Mutations in a minibinder directed at an HTH hxlR-type domain-containing protein

The target was an HTH hxlR-type domain-containing protein, modelled with the sequence: MEDGTFKSPGYCDETDEDARQWDARSDCAVRKVADRIGDKWSVLVLAYLAERGHRFGELWRRIDGVSRRVLTVTLRQLERDGLVLRTVHPTVPPRVDYALTPLGETLHVTLRGLVTWAEEHEAEIAAARAAFDERAGAA

The 87-residue minibinder started from the sequence: EEEEYSAEEVEEVARELRRIIRELRREGLEESDDFYEEVRRRAIRRLPGLRTDIDRLVDALEENFSPDELEEALEWYIREVRRRRRR

Here is the predicted structure of the unmutated complex.
């Protein structure tokens, strides 16, 4: 196989039962977390909700480029996973607030560590990318 | 002097908004960037004397609900307005 696709660590083939097969099952916890980390809209929603609770319109305005449809799907996924709580206040007119659950806050703390790592190494990563591009394109 | 009469005008705005939202969905415009501006424009054209009530409710819908929640939210709003005015 030459497409460079990486399998999970320890994976030998489709019948390998020896290793942790965290990406072999669609419902495993590692895959679910990876799906959230890999979805930029989920990451951004979690980040804004970590600051404070938000209403739908506030999130939509703060998250540049997100459509209302995509934001709706994102919030439903986060709510379904127990990471976000949607609270309806029966005022006239009604008010709906989104906030992190305690579980959502723990995931955000983990994600913040990744963001911090990325920010701290931004110049190093940029230099590596430039060096690679120079070798690949300018040669 | 009857506050029940005022409540009926607020309810009429909500019913017209629900009708307009259904129209826009049939036209395939429910996900357009101009969706709420079009809702507002159509409602004001049909109920020109109720602009303030229209703006207030549209602003609340846009701020608090996703587009696919709007009909259900309006149904709830109509029932709650009626309930509170009966007390």

All structures described here, and every gain, loss or lack of effect, were estimated by computation rather than measured.

1. The binder mutation D68Y was favored by the calculation over the starting sequence. In helix 4, D68 had formed a salt bridge with target R76. The tyrosine instead lay against target R69 and T72, and nearby binder S66 gained a hydrogen bond to target T72. A broad ring covering the nonpolar parts of these side chains may have been worth more than the ion pair. This design became the parent sequence.

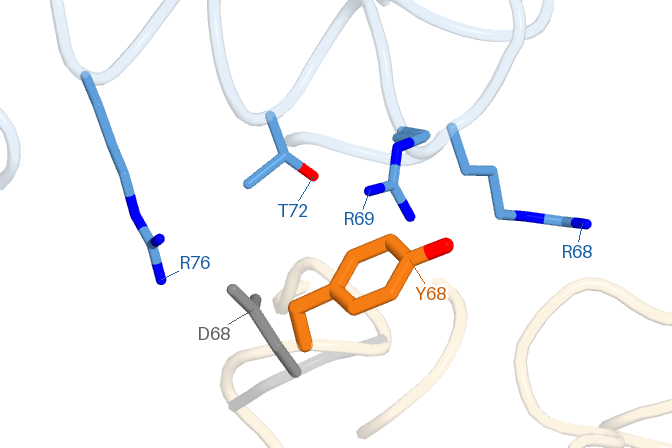
D68Y is shown with target R68, R69, T72 and R76, with the old side chain in gray, the new one in orange and target residues in blue. Dashes in these pictures mark polar contacts in a single prediction; the description keeps to bonds found in a majority of the models.

2. Y36E, in binder helix 2, ranked lower than the parent sequence and was discarded. The tyrosine had rested against target R68, and the glutamate replaced this packing with a salt bridge. Because binder E62 already paired with that arginine, a second carboxylate probably added less than the aromatic ring had provided.

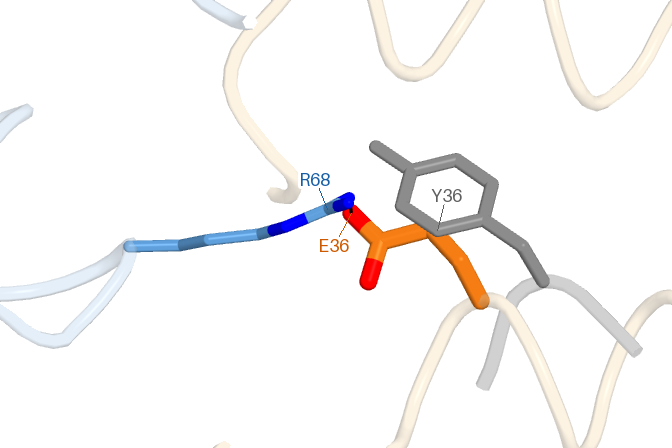
Y36E is shown beside target R68.

3. The combination of E69Y, Y77E and R84Q, all in helix 4, was predicted to diminish binding and was not kept. Position 69 exchanged its salt bridge with target R86 for glancing contact with target R76 and R86. Binder Y77 had covered target V92, P93 and P94, whereas glutamate reached only V92. R84Q removed both a hydrogen bond to the backbone of target P90 and packing against target V92. A carboxylate seemed a poor match for this largely nonpolar loop, although any of the mutations could have contributed.

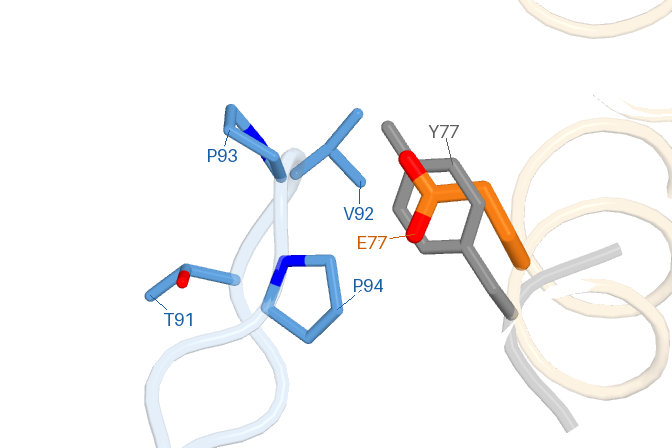
Y77E is shown with target T91, V92, P93 and P94.

4. A73P, in helix 4, left the ranking essentially unchanged, and the parent sequence was retained. Neither alanine nor proline made persistent contact with the target. Elsewhere, binder D33 gained a backbone hydrogen bond to target R68, binder E69 gained packing and a salt bridge with target R76, and binder P67 lost contact with target F56. These shifts brought no evident net benefit.

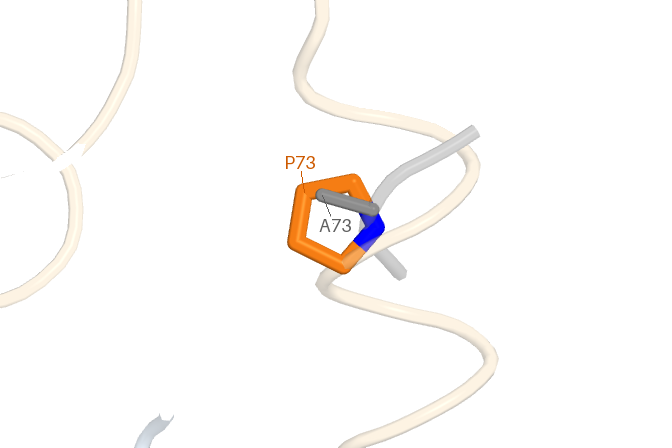
A73P is shown with no target residue close enough to be drawn.

5. With N64R, at the end of helix 3, the design was far less likely to bind, by the model, and was set aside. The asparagine had hydrogen-bonded to the backbone of target P94 and V96 while lying against target R95. The mutant could not be placed reliably on the target, so its contacts were unknown. A long, cationic side chain plausibly fitted badly where a compact, neutral amide had met the backbone.

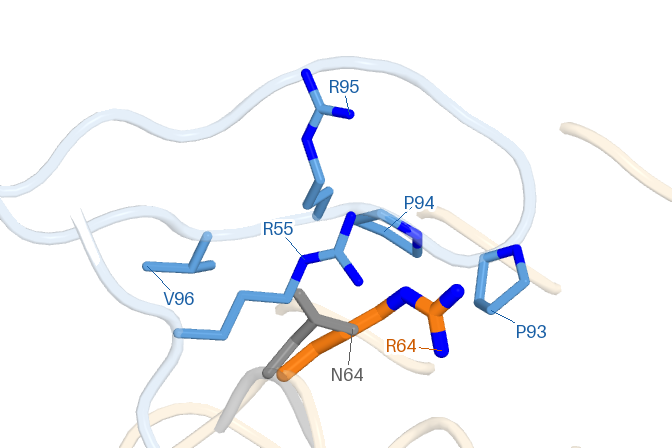
N64R is shown with target R55, P93, P94, R95 and V96.

6. N64I, F65D and W76V together were strongly disfavored by the calculation and were not carried forward. No dependable binding arrangement emerged. In the parent sequence, binder loop residue F65 had packed against target P94 and V96, and W76 in helix 4 against target P90. Isoleucine could not supply the side-chain hydrogen bonds of N64, aspartate put a charge in place of a hydrophobic ring, and valine offered much less surface than tryptophan. Their separate costs were unresolved.

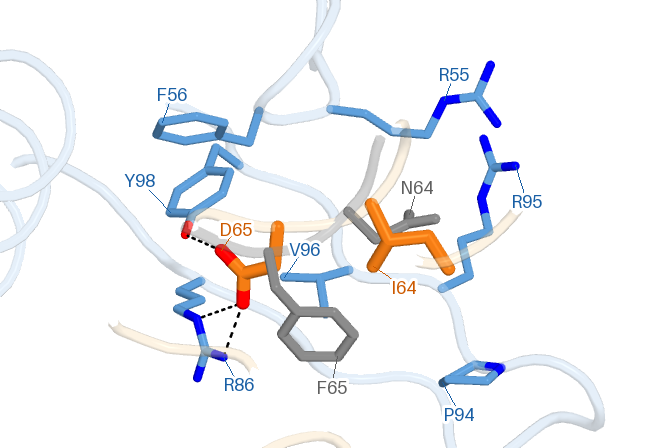
N64I and F65D are shown among target residues including F56, P94, R95 and V96.

7. The design carrying N64T, F65Y and E69R ranked far lower than the parent sequence, which was kept. Its position on the target was again uncertain. Threonine may have been too short to reproduce the asparagine's hydrogen bonds, and tyrosine added a hydroxyl at a nonpolar contact. E69R reversed the charge that had paired with target R86. No single mutation could be assigned the loss.

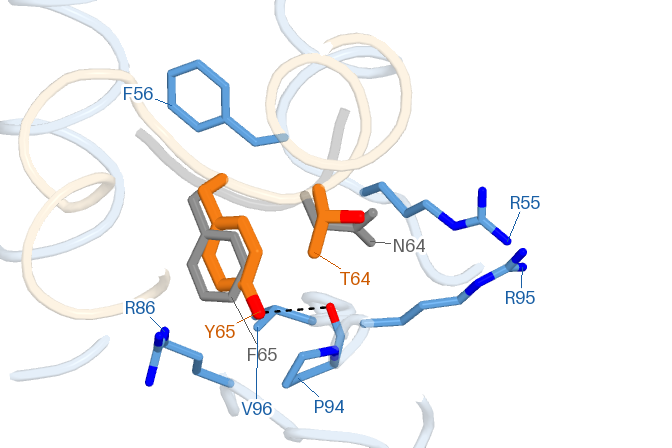
N64T and F65Y are shown among target residues including F56, R86, P94 and V96.

8. L47H, N64E and the reversion Y68D were predicted to diminish binding sharply and were rejected. Binder loop position 47 had no lasting target contact in either form. Binder E64 hydrogen-bonded to the backbone of target V96 but not P94, and formed a salt bridge with target R55, while binder E63 lost its own bridge to that arginine. Y68D restored the ion pair with target R76, but the tyrosine's packing was gone, as was the bond from binder S66 to target T72.

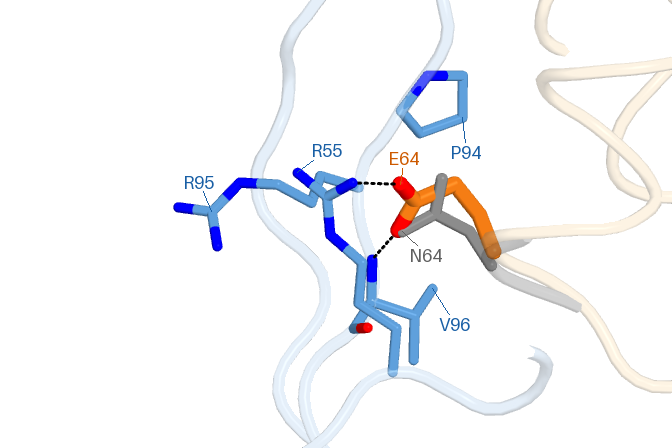
N64E, one mutation of this design, is shown with target R55, P94, R95 and V96.

9. With N64E alone, the modelled interface deteriorated, and asparagine was retained. The glutamate again paired with target R55 and kept the contacts with target R95 and V96, but lacked the bond to target P94. An amide can donate hydrogen bonds as well as accept them, which may explain why a carboxylate was a poorer fit despite its salt bridge. The loss was milder than in design 8, suggesting that Y68D, L47H or both had added to the penalty there.

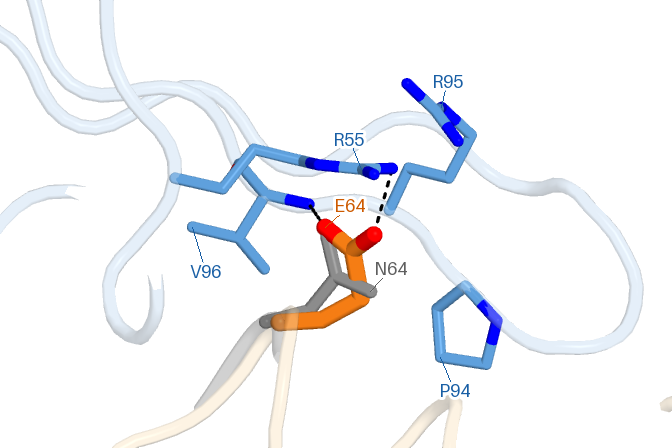
The single mutation N64E is shown with target R55, P94, R95 and V96.

10. Y36W, E63N and F65L were jointly disfavored, leaving the parent sequence in place. The tryptophan only grazed target R68. In helix 3, E63N gave up salt bridges with target R55 and R61 and a main-chain hydrogen bond with target F56, leaving hydrogen bonds to target G57 and R61. The leucine reached target V96 but not P94, and binder S66 lost its hold on target T72. New contacts, including binder L57 with target P93 and binder N64 with target R55, apparently did not compensate.

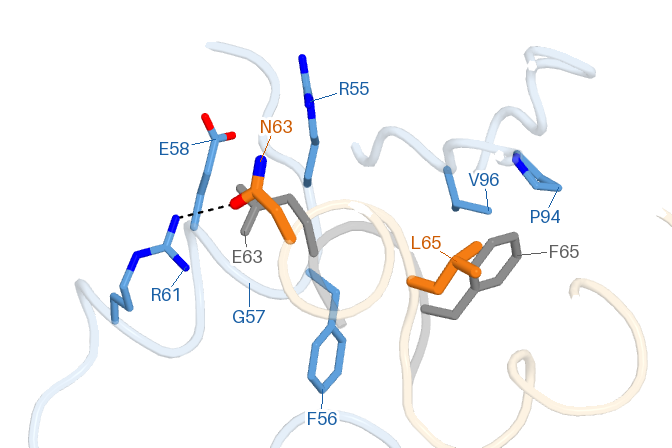
E63N and F65L are shown with target residues including R55, F56, G57, R61, P94 and V96.

11. I21V, E31D and A60S were together predicted to boost binding, and all three entered the parent sequence. Position 21, in helix 1, made no stable target contact before or after. Binder loop residue 31 stayed against target R69 but lost its salt bridge, and S60 in helix 3 met target P93 as alanine had. Binder D33 gained a backbone hydrogen bond to target R68, and binder P67 lost contact with target F56. Both shifts had also occurred in the neutral design 4, so the contacts did not readily explain the gain.

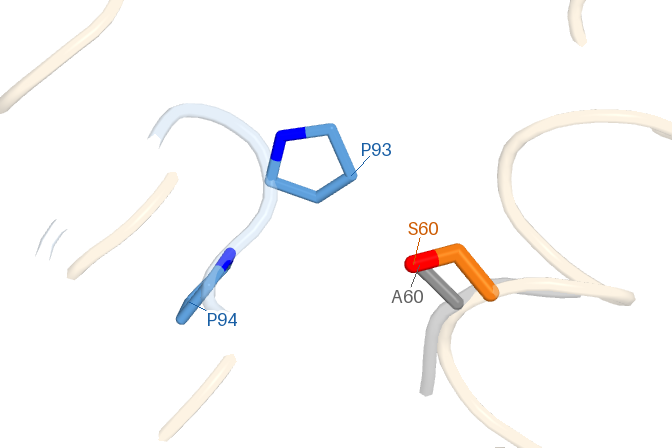
A60S is shown beside target P93 and P94.

12. With Y77M, in helix 4, the modelled interface improved, and this design became the parent sequence. The tyrosine had lain against target V92 and P93, whereas methionine met target P93 and P94. Neighboring binder W76 extended its packing to target T91 and V92, while binder R84 lost contact with V92. The slimmer, flexible side chain may have fitted the prolines more closely and let the tryptophan settle against the loop.

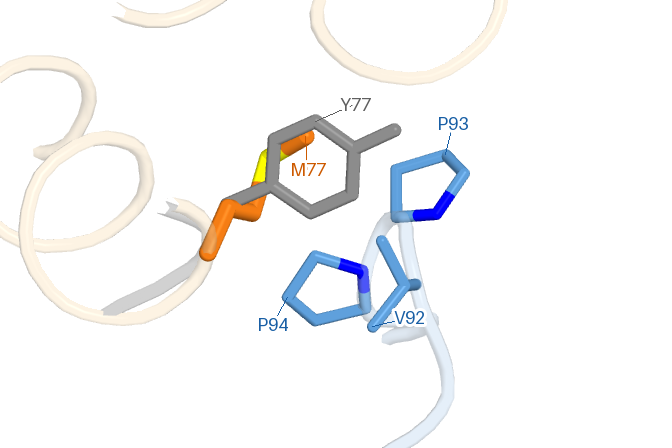
Y77M is shown with target V92, P93 and P94.

13. The design combining R56Y, P67Q and W76F ranked lower and was dropped. In helix 3, Y56 reached target P93, where arginine had made no steady contact, and in helix 4, Q67 preserved the proline's packing against target R68. The phenylalanine kept target P90 and P94 but lost T91 and V92, and binder E63 lost its salt bridge with target R55. Reduced coverage by the smaller ring was a plausible cause, though it was not tested alone.

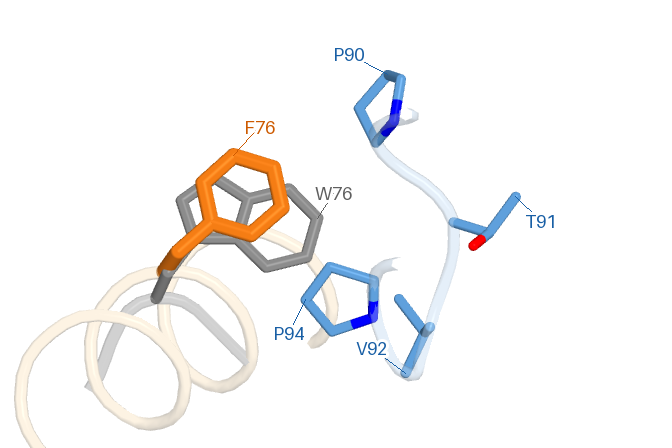
W76F is shown with target P90, T91, V92 and P94.

14. D31E, F65S and M77I made the design less likely to bind, by the model, and were not adopted. Binder D31 formed a salt bridge with target R69 in the current parent sequence, whereas glutamate only packed there. Serine lost the phenylalanine's contacts with target P94 and V96 and merely brushed target F56, while isoleucine met the same prolines as methionine. Binder Y68 also lost contact with target T72, although binder E69 gained a salt bridge with target R76. Removal of the ring at position 65 was a likely but unproven contributor.

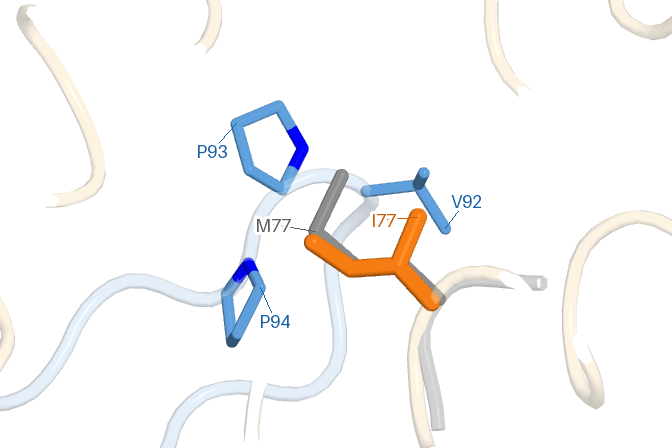
M77I is shown with target V92, P93 and P94.

15. R56I, in helix 3, was disfavored by the calculation, so arginine stayed. Neither side chain engaged the target consistently, and the contacts offered no explanation.

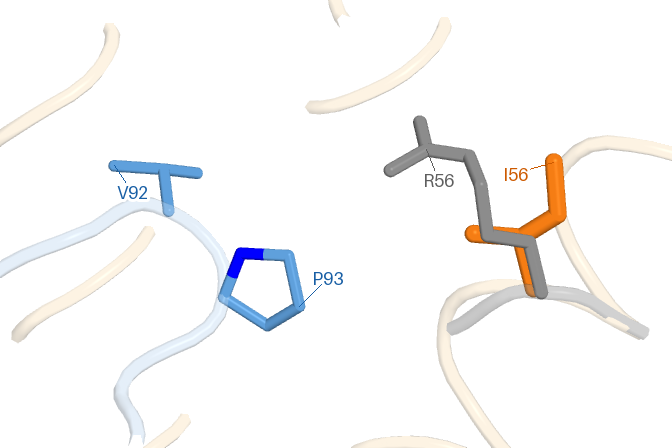
R56I is shown with target V92 and P93.

16. A73P, now made in the updated parent sequence, ranked about level with it and was not retained. The proline made marginal contact with target P94, and binder E69 gained a salt bridge with target R76. Binder E63 lost its bridge to target R55, and binder R84 its hydrogen bond to the backbone of target P90, so gains and losses may have cancelled.

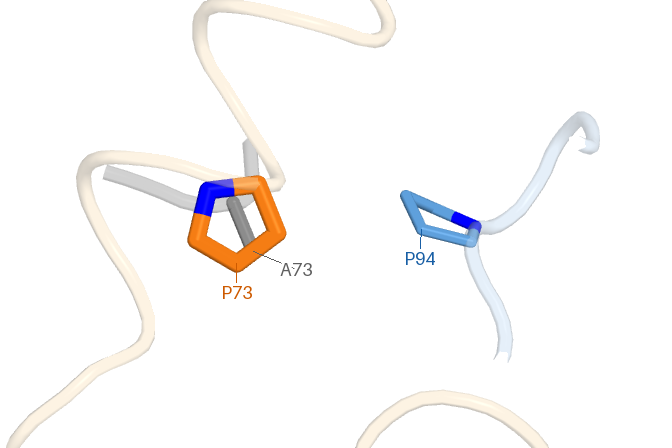
A73P is shown beside target P94.

Design 12 was the best overall. It carried I21V, E31D, A60S, D68Y and Y77M, ranked far higher than the start and had a confidently predicted interface. Its sequence was: EEEEYSAEEVEEVARELRRIVRELRREGLEDSDDFYEEVRRRAIRRLPGLRTDIDRLVDSLEENFSPYELEEALEWMIREVRRRRRR

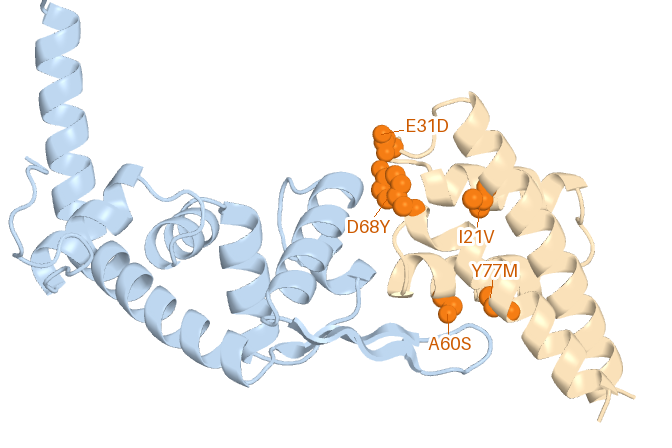
The final complex is shown with the target in pale blue, the binder in pale orange and the side chains that differ from the start as orange spheres.

Overall, the predictions favored a binder that met the target backbone around V96 with a small, neutral amide and covered the adjoining proline-rich loop with hydrophobic side chains. Binder N64 supplied the amide, and every design that replaced it ranked lower. Binder F65, W76 and M77 supplied the cover, although only the methionine was tested alone. Beside target R68 and R69, tyrosines at binder positions 36 and 68 were preferred to acidic residues, while binder E62, E63 and E69 remained paired with target arginines. The calculations argued against trading aromatic packing for a salt bridge and against charge at position 64. Less directly, through combined mutations, they also disfavored removing the acids at 63 and 69, shrinking the rings at 65 and 76, or placing a carboxylate against the nonpolar loop.